Residue substitutions in a nanobody modelled against a DUF1653 protein

A binder at this site must cover nonpolar side chains spread over helix, strand and loop while accommodating the acidic and basic groups beside them. The target is a DUF1653 domain-containing protein from the Microgenomates group, and the binder is a nanobody (VHH). All structures and all effects on binding described here come from computational prediction, with no laboratory measurement behind them.

Target sequence: MAHISREELLERLQAATAVVTVGKYYKHTKSGGRYKVLGLGIDEKAEKVQVQYQEIDHDPPITWHRHFDGEDGWITPTEIDGKPAPRFTFIGDSV

Starting nanobody: EVQLVESGGGLVQPGGSLRLSCAASGSIDIILYSAWYRQAPGKGRELVAGIDIFGDTDYADSVKGRFTISRDNAKNTLYLQMNSLRPEDTAVYYCAFHIFLPGLGVHAFYWGQGTLVTVSS

Computed backbone of the complex, before any changes:
């Protein structure tokens, strides 16, 4: 029944680009894993912005997807020692 | 820097209502997520309700249908409407803002000082 218009989905994608940059490198806070963001897109069924990111320290690398926001989302805080922390942190333009 | 000022707590009877406010001021760039947490005596701090950058909300199961989180973007103010209050809702309520600073590429977390809500006969 709920429906997000194409225009709103595009606005959400644009807003996400201000926070997550395609081609840049990030560290997952809890695991310490390092990733390159390959893209931003829409999970069609969920109607949510989705981040595509690929391992840089493993061969062969796994390419993962997660929602930008919401449960366990890219921007949704994780917890370190009982306190909120960024789930992913920017680590550079290159590795 | 961001300052958070909470208000609206107090003593209320079971079944009553309260509206909490959290006014944010200072250098407010991109608000990724803002939320109300609570801490009851002898318990850890728990998420009550949150609203993200897109306006999508989430709630703890214990408050669904009774509490409503909302935001006034013009005033950078976060609200929590609490209806049908129960004694187990007694806690110190904290607002928290998760802000992204695009110029620095960093995240900042700010907390208010807390406002006491007591639900008692």
């Amino acid at each position: 029944m709920a429906h997000i218009s194409r225009e709103e989905l595009l606005e959400r994608l644009q807003a996400a680009t201000a926070v997550v940059t395609v081609g840049k490198y990030y560290k997952h806070t809890k695991s310490g894993g390092r990733y390159k963001v390959l893209g931003l897109g829409i999970d069609e069924k969920a109607e949510k912005v989705q981040v595509q990111y690929q391992e840089i320290d493993h061969d062969p690398p796994i390419t993962w997807h997660r929602h930008f926001d919401g449960e366990d989302g890219w921007i949704t805080p994780t917890e370190i020692d009982g306190k909120p922390a960024p789930r992913f942190t920017f680590i550079g333009d290159s590795v | 820097e961001v300052q958070l000022v909470e208000s609206g707590g107090g003593l209320v009877q079971p079944g009553g209502s309260l509206r909490l406010s959290c006014a944010a001021s200072g250098s407010i760039d991109i608000i990724l997520y803002s939320a109300w947490y609570r801490q009851a005596p002898g318990k850890g701090r728990e998420l009550v309700a949150g609203i993200d950058i897109f306006g999508d909300t989430d709630y703890a199961d214990s408050v669904k249908g009774r509490f409503t989180i909302s935001r006034d973007n013009a005033k950078n103010t976060l609200y929590l409407q609490m209806n049908s209050l129960r004694p187990e809702d007694t806690a110190v309520y904290y607002c928290a803002f998760h802000i992204f600073l695009p110029g620095l590429g960093v995240h900042a977390f700010y907390w208010g000082q807390g406002t006491l809500v007591t639900v008692s006969s």

Residues are numbered sequentially along each chain, without an antibody numbering scheme. Substitutions are always in the binder, within its three recognition loops, CDR1 to CDR3. Each round modifies, and is compared with, the incumbent, the best design so far, which is initially the starting nanobody.

Round 1. Tyr33→Arg in CDR1 with Phe54→Val in CDR2 gives a predicted loss. Arg33 forms a salt bridge with target Asp69, where tyrosine had no steady partner. Val54 keeps the phenylalanine's contacts with target Arg12 and Phe68, gives up Asp69 and adds Ala15, Ala16 and Val49. Elsewhere, binder His98 and Trp111 lose target Pro77 and Pro84, which may offset these additions.

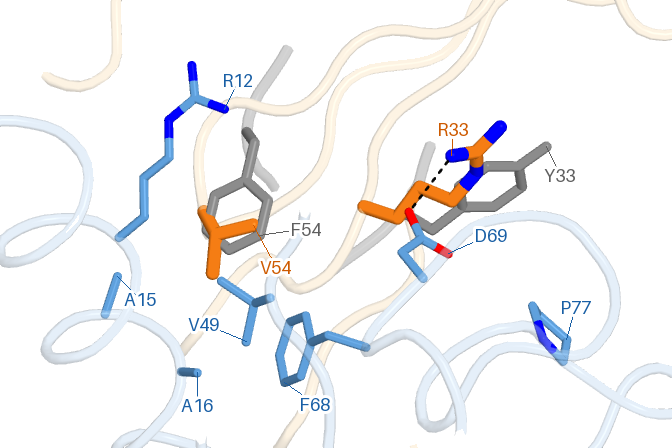
Tyr33→Arg and Phe54→Val near target Arg12, Phe68 and Asp69, with old side chains gray, new ones orange and target residues blue. In every panel, a dashed line is a polar contact in that particular model; a bond that most other predictions lack is treated as absent in the text.

Round 2. With Leu32→Phe in CDR1 and Asp56→Arg in CDR2, the design ranks far lower. No reliable complex emerges. Leu32 originally lies against target Val19 and Ile75, where a ring may be too bulky. Asp56 pairs with target Arg12, so reversing its charge could replace attraction with repulsion.

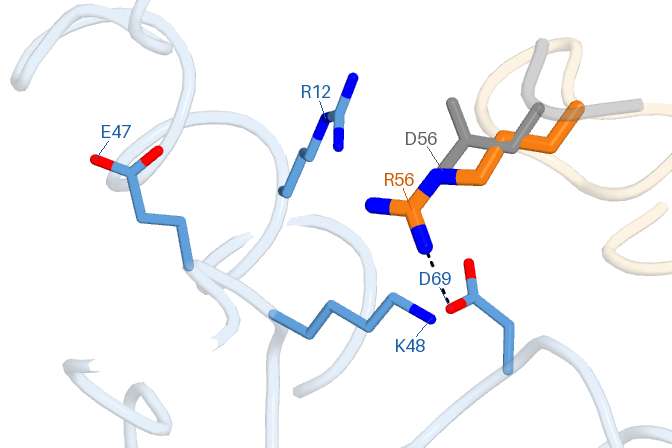
Asp56→Arg beside target Arg12, Lys48 and Asp69.

Round 3. Leu32→Asp and the CDR2 substitution Asp52→Gly produce a large predicted loss. The binder's placement becomes uncertain. Glycine removes an acid close to target Asp69, but Asp32 would bring a carboxylate to nonpolar target Val19 and Ile75, which cannot compensate it for lost water. That is a plausible cause, though it is not isolated.

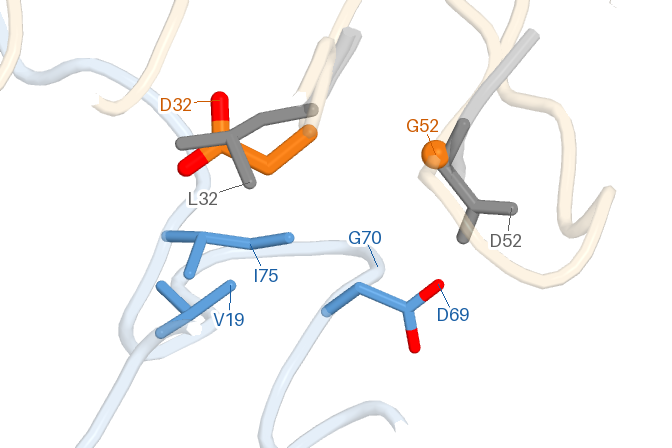
Leu32→Asp and Asp52→Gly with target Val19, Asp69 and Ile75.

Round 4. Leu32→Arg, paired with Phe109→Gln in CDR3, is expected to reduce affinity sharply. The incumbent's Phe109 rests on target Pro77, Pro84, Ala85 and Pro86, and proline rings stack well against aromatic faces. Both substitutions put polar groups at nonpolar contacts, which may explain why no dependable binding mode is found.

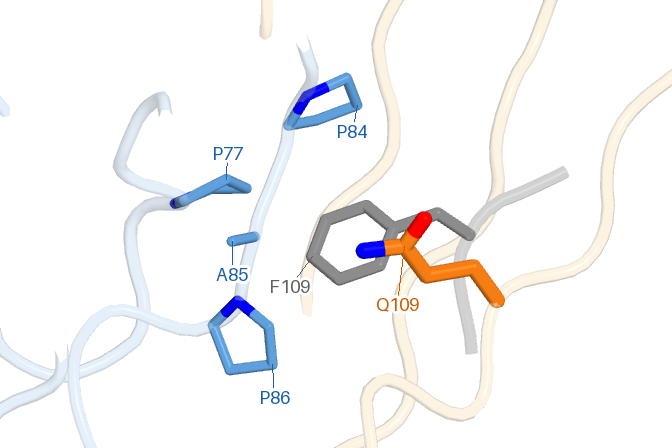
Phe109→Gln among target Pro77, Pro84, Ala85 and Pro86.

Round 5. The CDR1 pair Leu32→Glu and Tyr33→Trp ranks far below the incumbent. The complex is too uncertain to assign new contacts. Glutamate would again place charge by target Val19 and Ile75, while tryptophan adds bulk at a position with no steady contact. Either could be responsible.

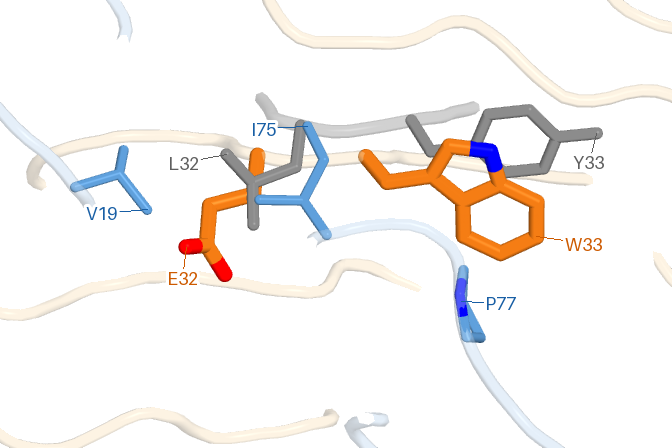
Leu32→Glu and Tyr33→Trp near target Val19, Ile75 and Pro77.

Round 6. Asp56→Glu alone leaves the ranking essentially unchanged. The longer acid preserves the salt bridge with target Arg12 and no longer crowds the like charge of Asp69, while binder Tyr33 gains contact with target Pro77. These adjustments bring no clear predicted benefit, and the incumbent stays.

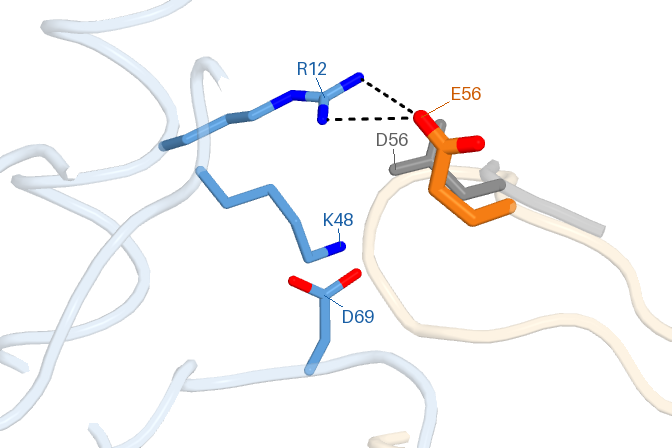
Asp56→Glu with target Arg12, Lys48 and Asp69.

Round 7. A large predicted loss follows Leu32→Val with Phe109→Lys. No credible arrangement of the two proteins results. Valine is nonpolar but may be too short to span target Val19 and Ile75, and lysine offers the target's prolines a flexible, charged chain in place of a ring. Every pair so far that replaces Leu32 has fared similarly.

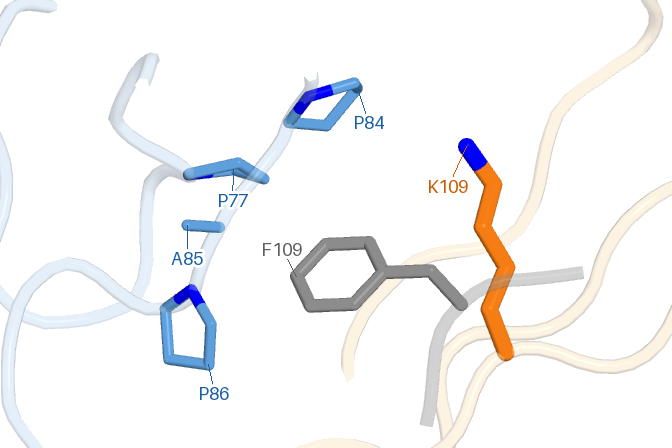
Phe109→Lys beside target Pro77, Pro84, Ala85 and Pro86.

Round 8. Asp52→Asn with Gly105→Pro in CDR3 ranks about level with the incumbent. Asparagine turns the acid-to-acid approach to target Asp69 into a hydrogen bond, and proline lies against target Phe90, which glycine only grazes. Both look favorable, so the contacts do not explain the flat result. Neither is retained.

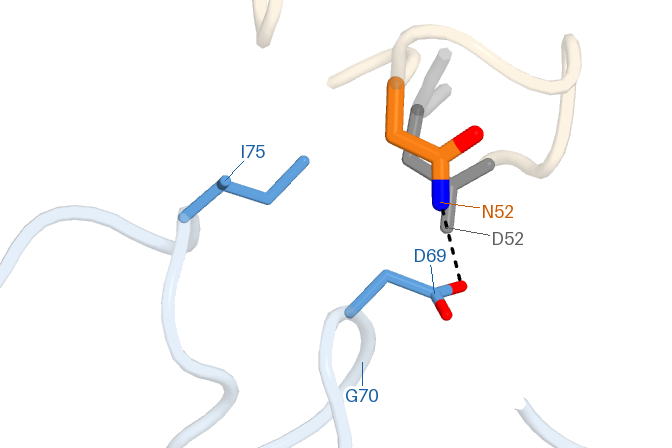
Asp52→Asn near target Asp69, Gly70 and Ile75.

Round 9. Together, Ile53→Thr and Phe54→Lys in CDR2 are expected to reduce affinity greatly. The prediction settles on no trustworthy complex. Ile53 only brushes target Phe68 and Ile75, whereas Phe54 lies against Arg12, Phe68 and Asp69. Lysine would remove that aromatic surface and bring positive charge near Arg12, though threonine may also contribute.

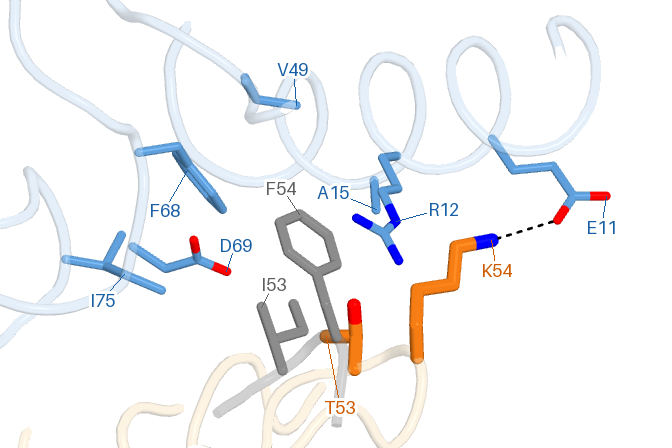
Ile53→Thr and Phe54→Lys with target Arg12, Phe68, Asp69 and Ile75.

Round 10. Asp52→Ala with Gly105→Arg gives a predicted gain. Alanine still touches target Asp69 but carries no opposing acid. Arginine reaches much farther than glycine, lying against target Phe90 and hydrogen bonding to Thr21. Binder Asp56 also switches its salt bridge from target Arg12 to Lys48. Relieved repulsion and added contact may both help, and both substitutions enter the new incumbent.

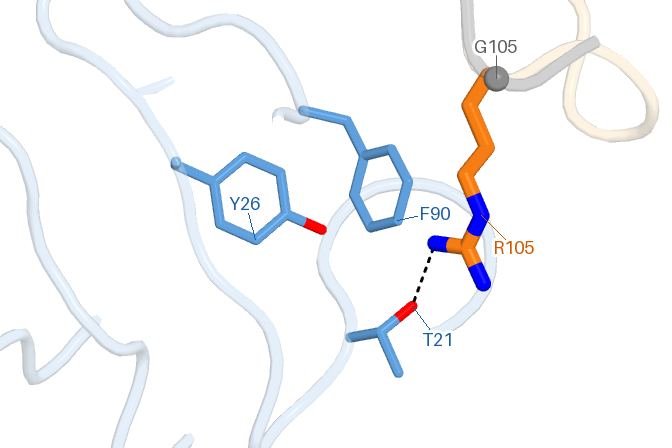
Gly105→Arg near target Thr21, Tyr26 and Phe90.

Round 11. Asp56→Ser is expected to enhance affinity. Serine trades the salt bridge with target Lys48 for a hydrogen bond and removes the remaining acid near target Asp69. Binder Phe54 gains target Val49 and a backbone hydrogen bond to Asp69, and binder Ile53 shifts onto target Phe68. A small neutral residue seems to let CDR2 seat better, which glutamate, tried in the earlier background, may not allow. Ser56 is carried forward.

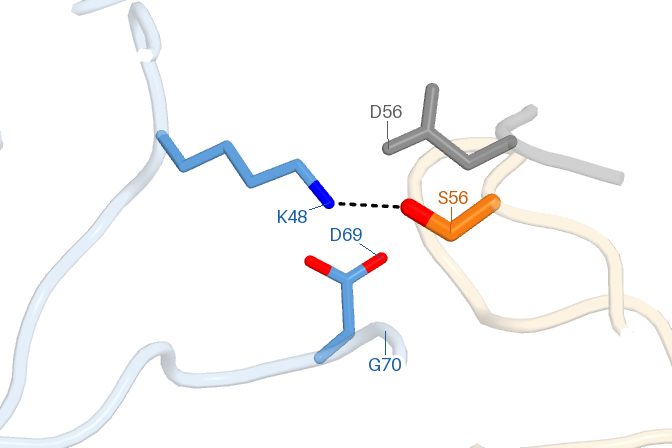
Asp56→Ser beside target Lys48, Asp69 and Gly70.

Round 12. Phe54→Val with Phe109→Tyr ranks far lower. The model cannot place the binder with confidence. Valine shrinks a side chain that now spans target Arg12, Ala15, Val49, Phe68 and Asp69. Tyrosine keeps a ring for the target's prolines but adds a hydroxyl, and its own effect cannot be separated.

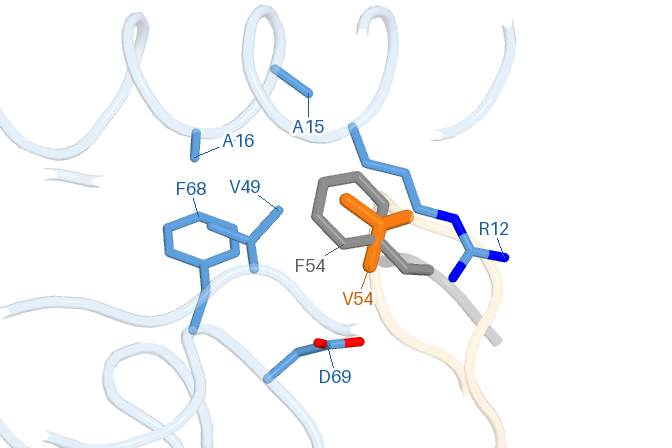
Phe54→Val among target Arg12, Ala15, Val49, Phe68 and Asp69.

Round 13. Combining Phe54→Leu with Phe100→Met in CDR3 brings a large predicted loss. Leu54 retains only target Val49 and Phe68, while Met100 still meets target Val19. Binder Ile30 loses Val19, and the hydrogen bonds to target Lys48 and Thr21 disappear, although Ser56 gains one to Asp69. Removing two rings appears to loosen the interface broadly.

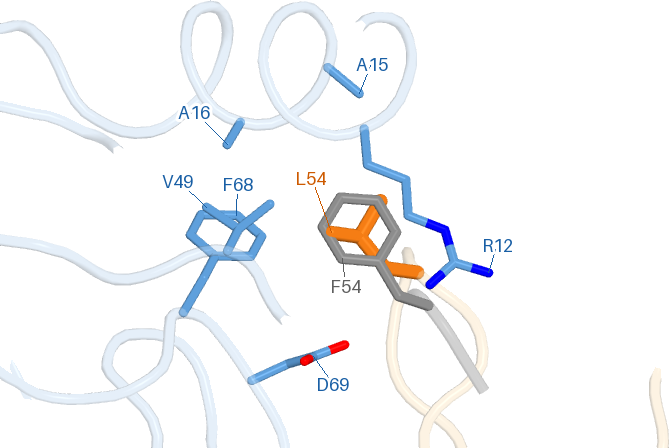
Phe54→Leu with target Arg12, Ala15, Val49, Phe68 and Asp69.

Round 14. Ile30→Met in CDR1 with Phe109→Ile makes no appreciable difference to the ranking. Met30 only skims target Val19, against which isoleucine sits closely, and Ile109 makes just light contact with Pro84, Ala85 and Pro86. Binder His98 regains target Pro77, and Arg105 exchanges target Thr21 for a salt bridge with Asp93, perhaps compensating. The incumbent stands, but a ring at position 109 appears dispensable here.

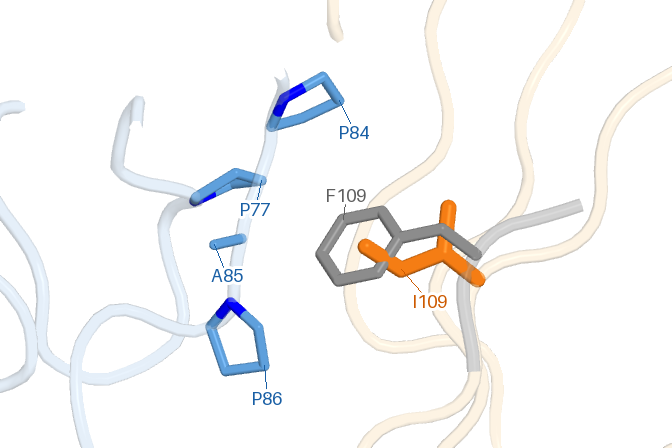
Phe109→Ile near target Pro77, Pro84, Ala85 and Pro86.

Round 15. Phe54→Leu on its own ranks lower. Leucine keeps target Arg12, Val49, Phe68 and the backbone hydrogen bond to Asp69, but loses Ala15. Binder Ile30 and Ile53 also slip off target Val19 and Phe68. The broader ring probably fills this site better. The loss is milder than in round 13, suggesting that Phe100→Met adds a penalty there.

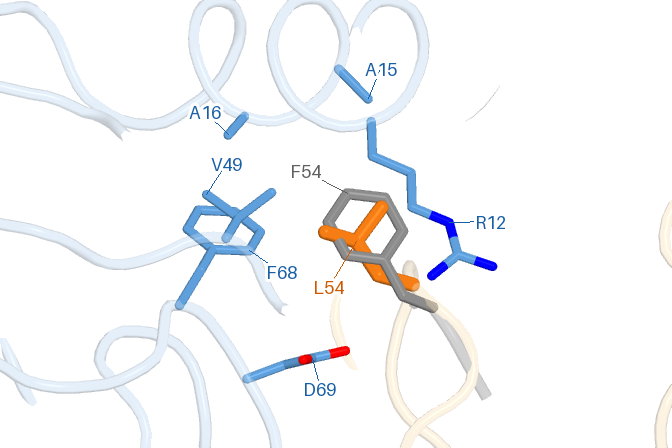
Phe54→Leu beside target Arg12, Ala15, Val49 and Phe68.

Round 16. Leu101→Ser in CDR3 is predicted to be about neutral. Neither side chain contacts the target steadily, which fits a position indifferent to size and polarity. The incumbent keeps leucine.

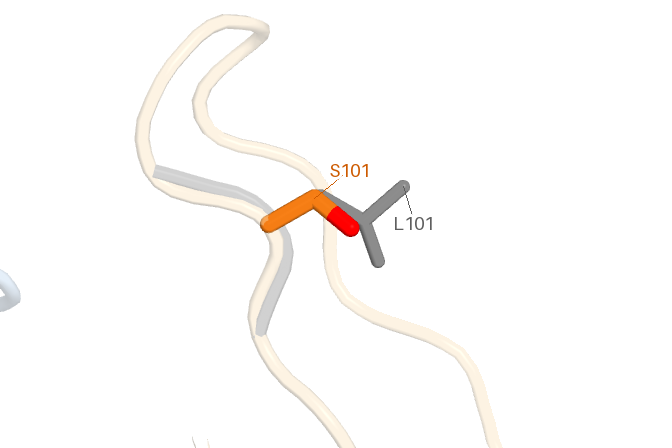
Leu101→Ser, with no target residue close enough to be drawn.

Round 17. For Ile53→Asn with Phe109→Val, the predicted loss is large. Asn53 gives up target Phe68 and only grazes Asp69 and Ile75. Val109 has no steady contact with the target's prolines, although binder His98 picks up Pro77 and Pro84. Valine may be too small where isoleucine is tolerated, but the lost nonpolar contact at position 53 could matter as much.

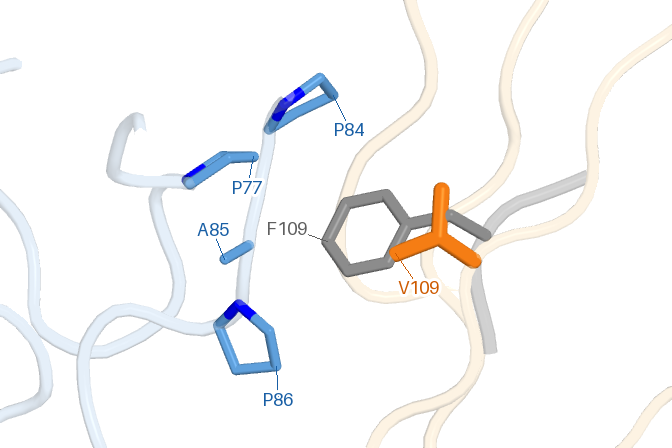
Phe109→Val with target Pro77, Pro84, Ala85 and Pro86.

Round 18. His98→Leu with Leu101→Ser, both in CDR3, ranks higher. Like histidine, Leu98 only lightly touches target Ile75, Pro77 and Pro86, and Ser101 has no steady partner. Binder Arg105 trades its hydrogen bond to target Thr21 for a salt bridge with Asp93. Since Leu101→Ser alone is neutral, His98→Leu is the likely source of the predicted gain. Leucine may suit these nonpolar surroundings, though its contacts reveal little. Both substitutions are kept.

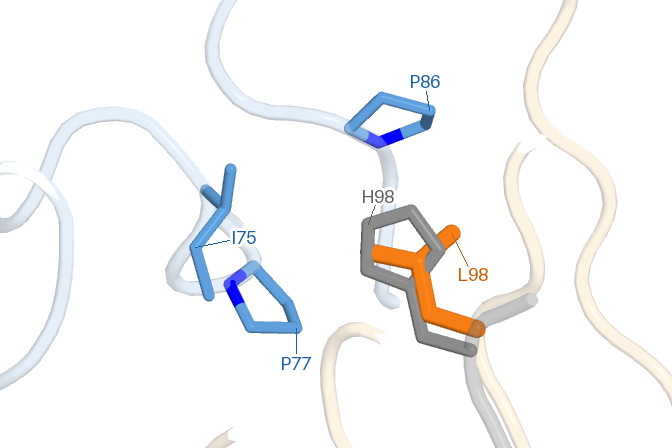
His98→Leu near target Ile75, Pro77 and Pro86.

The best design overall is that of round 18, carrying Asp52→Ala, Asp56→Ser, His98→Leu, Leu101→Ser and Gly105→Arg. It ranks far above the starting nanobody, and its interface is predicted with confidence.

Final nanobody: EVQLVESGGGLVQPGGSLRLSCAASGSIDIILYSAWYRQAPGKGRELVAGIAIFGSTDYADSVKGRFTISRDNAKNTLYLQMNSLRPEDTAVYYCAFLIFSPGLRVHAFYWGQGTLVTVSS

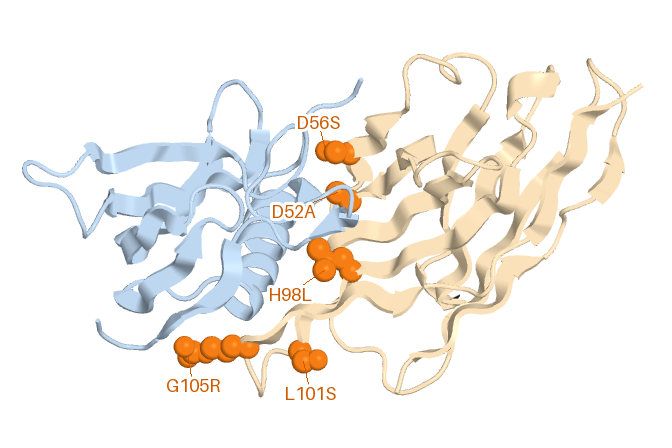
The final complex, with the target pale blue, the binder pale orange and side chains that differ from the start as orange spheres.

For this target, the predictions favor nonpolar coverage of three patches. Binder Ile30, Leu32 and Phe100 cover target Val19, with Leu32 also reaching Ile75. Binder Phe54 spans target Arg12, Ala15, Phe68 and Asp69, supported by Ile53. Binder Phe109 lies across target Pro77 to Pro86, flanked by Tyr33, Tyr37, His107 and Trp111, with leucine favored nearby at position 98. Around these patches, the preferred binder residues are small and uncharged at positions 52 and 56, near target Asp69, and arginine at 105, within reach of target Phe90 and Asp93. Position 101 appears permissive.

The predictions disfavor replacing the ring of Phe54, even with leucine. They also argue against replacing Leu32, making position 53 polar, or making position 109 polar or as small as valine, although these changes are tested only in pairs. A salt bridge is not sufficient reason to keep a binder acid that also lies close to target Asp69.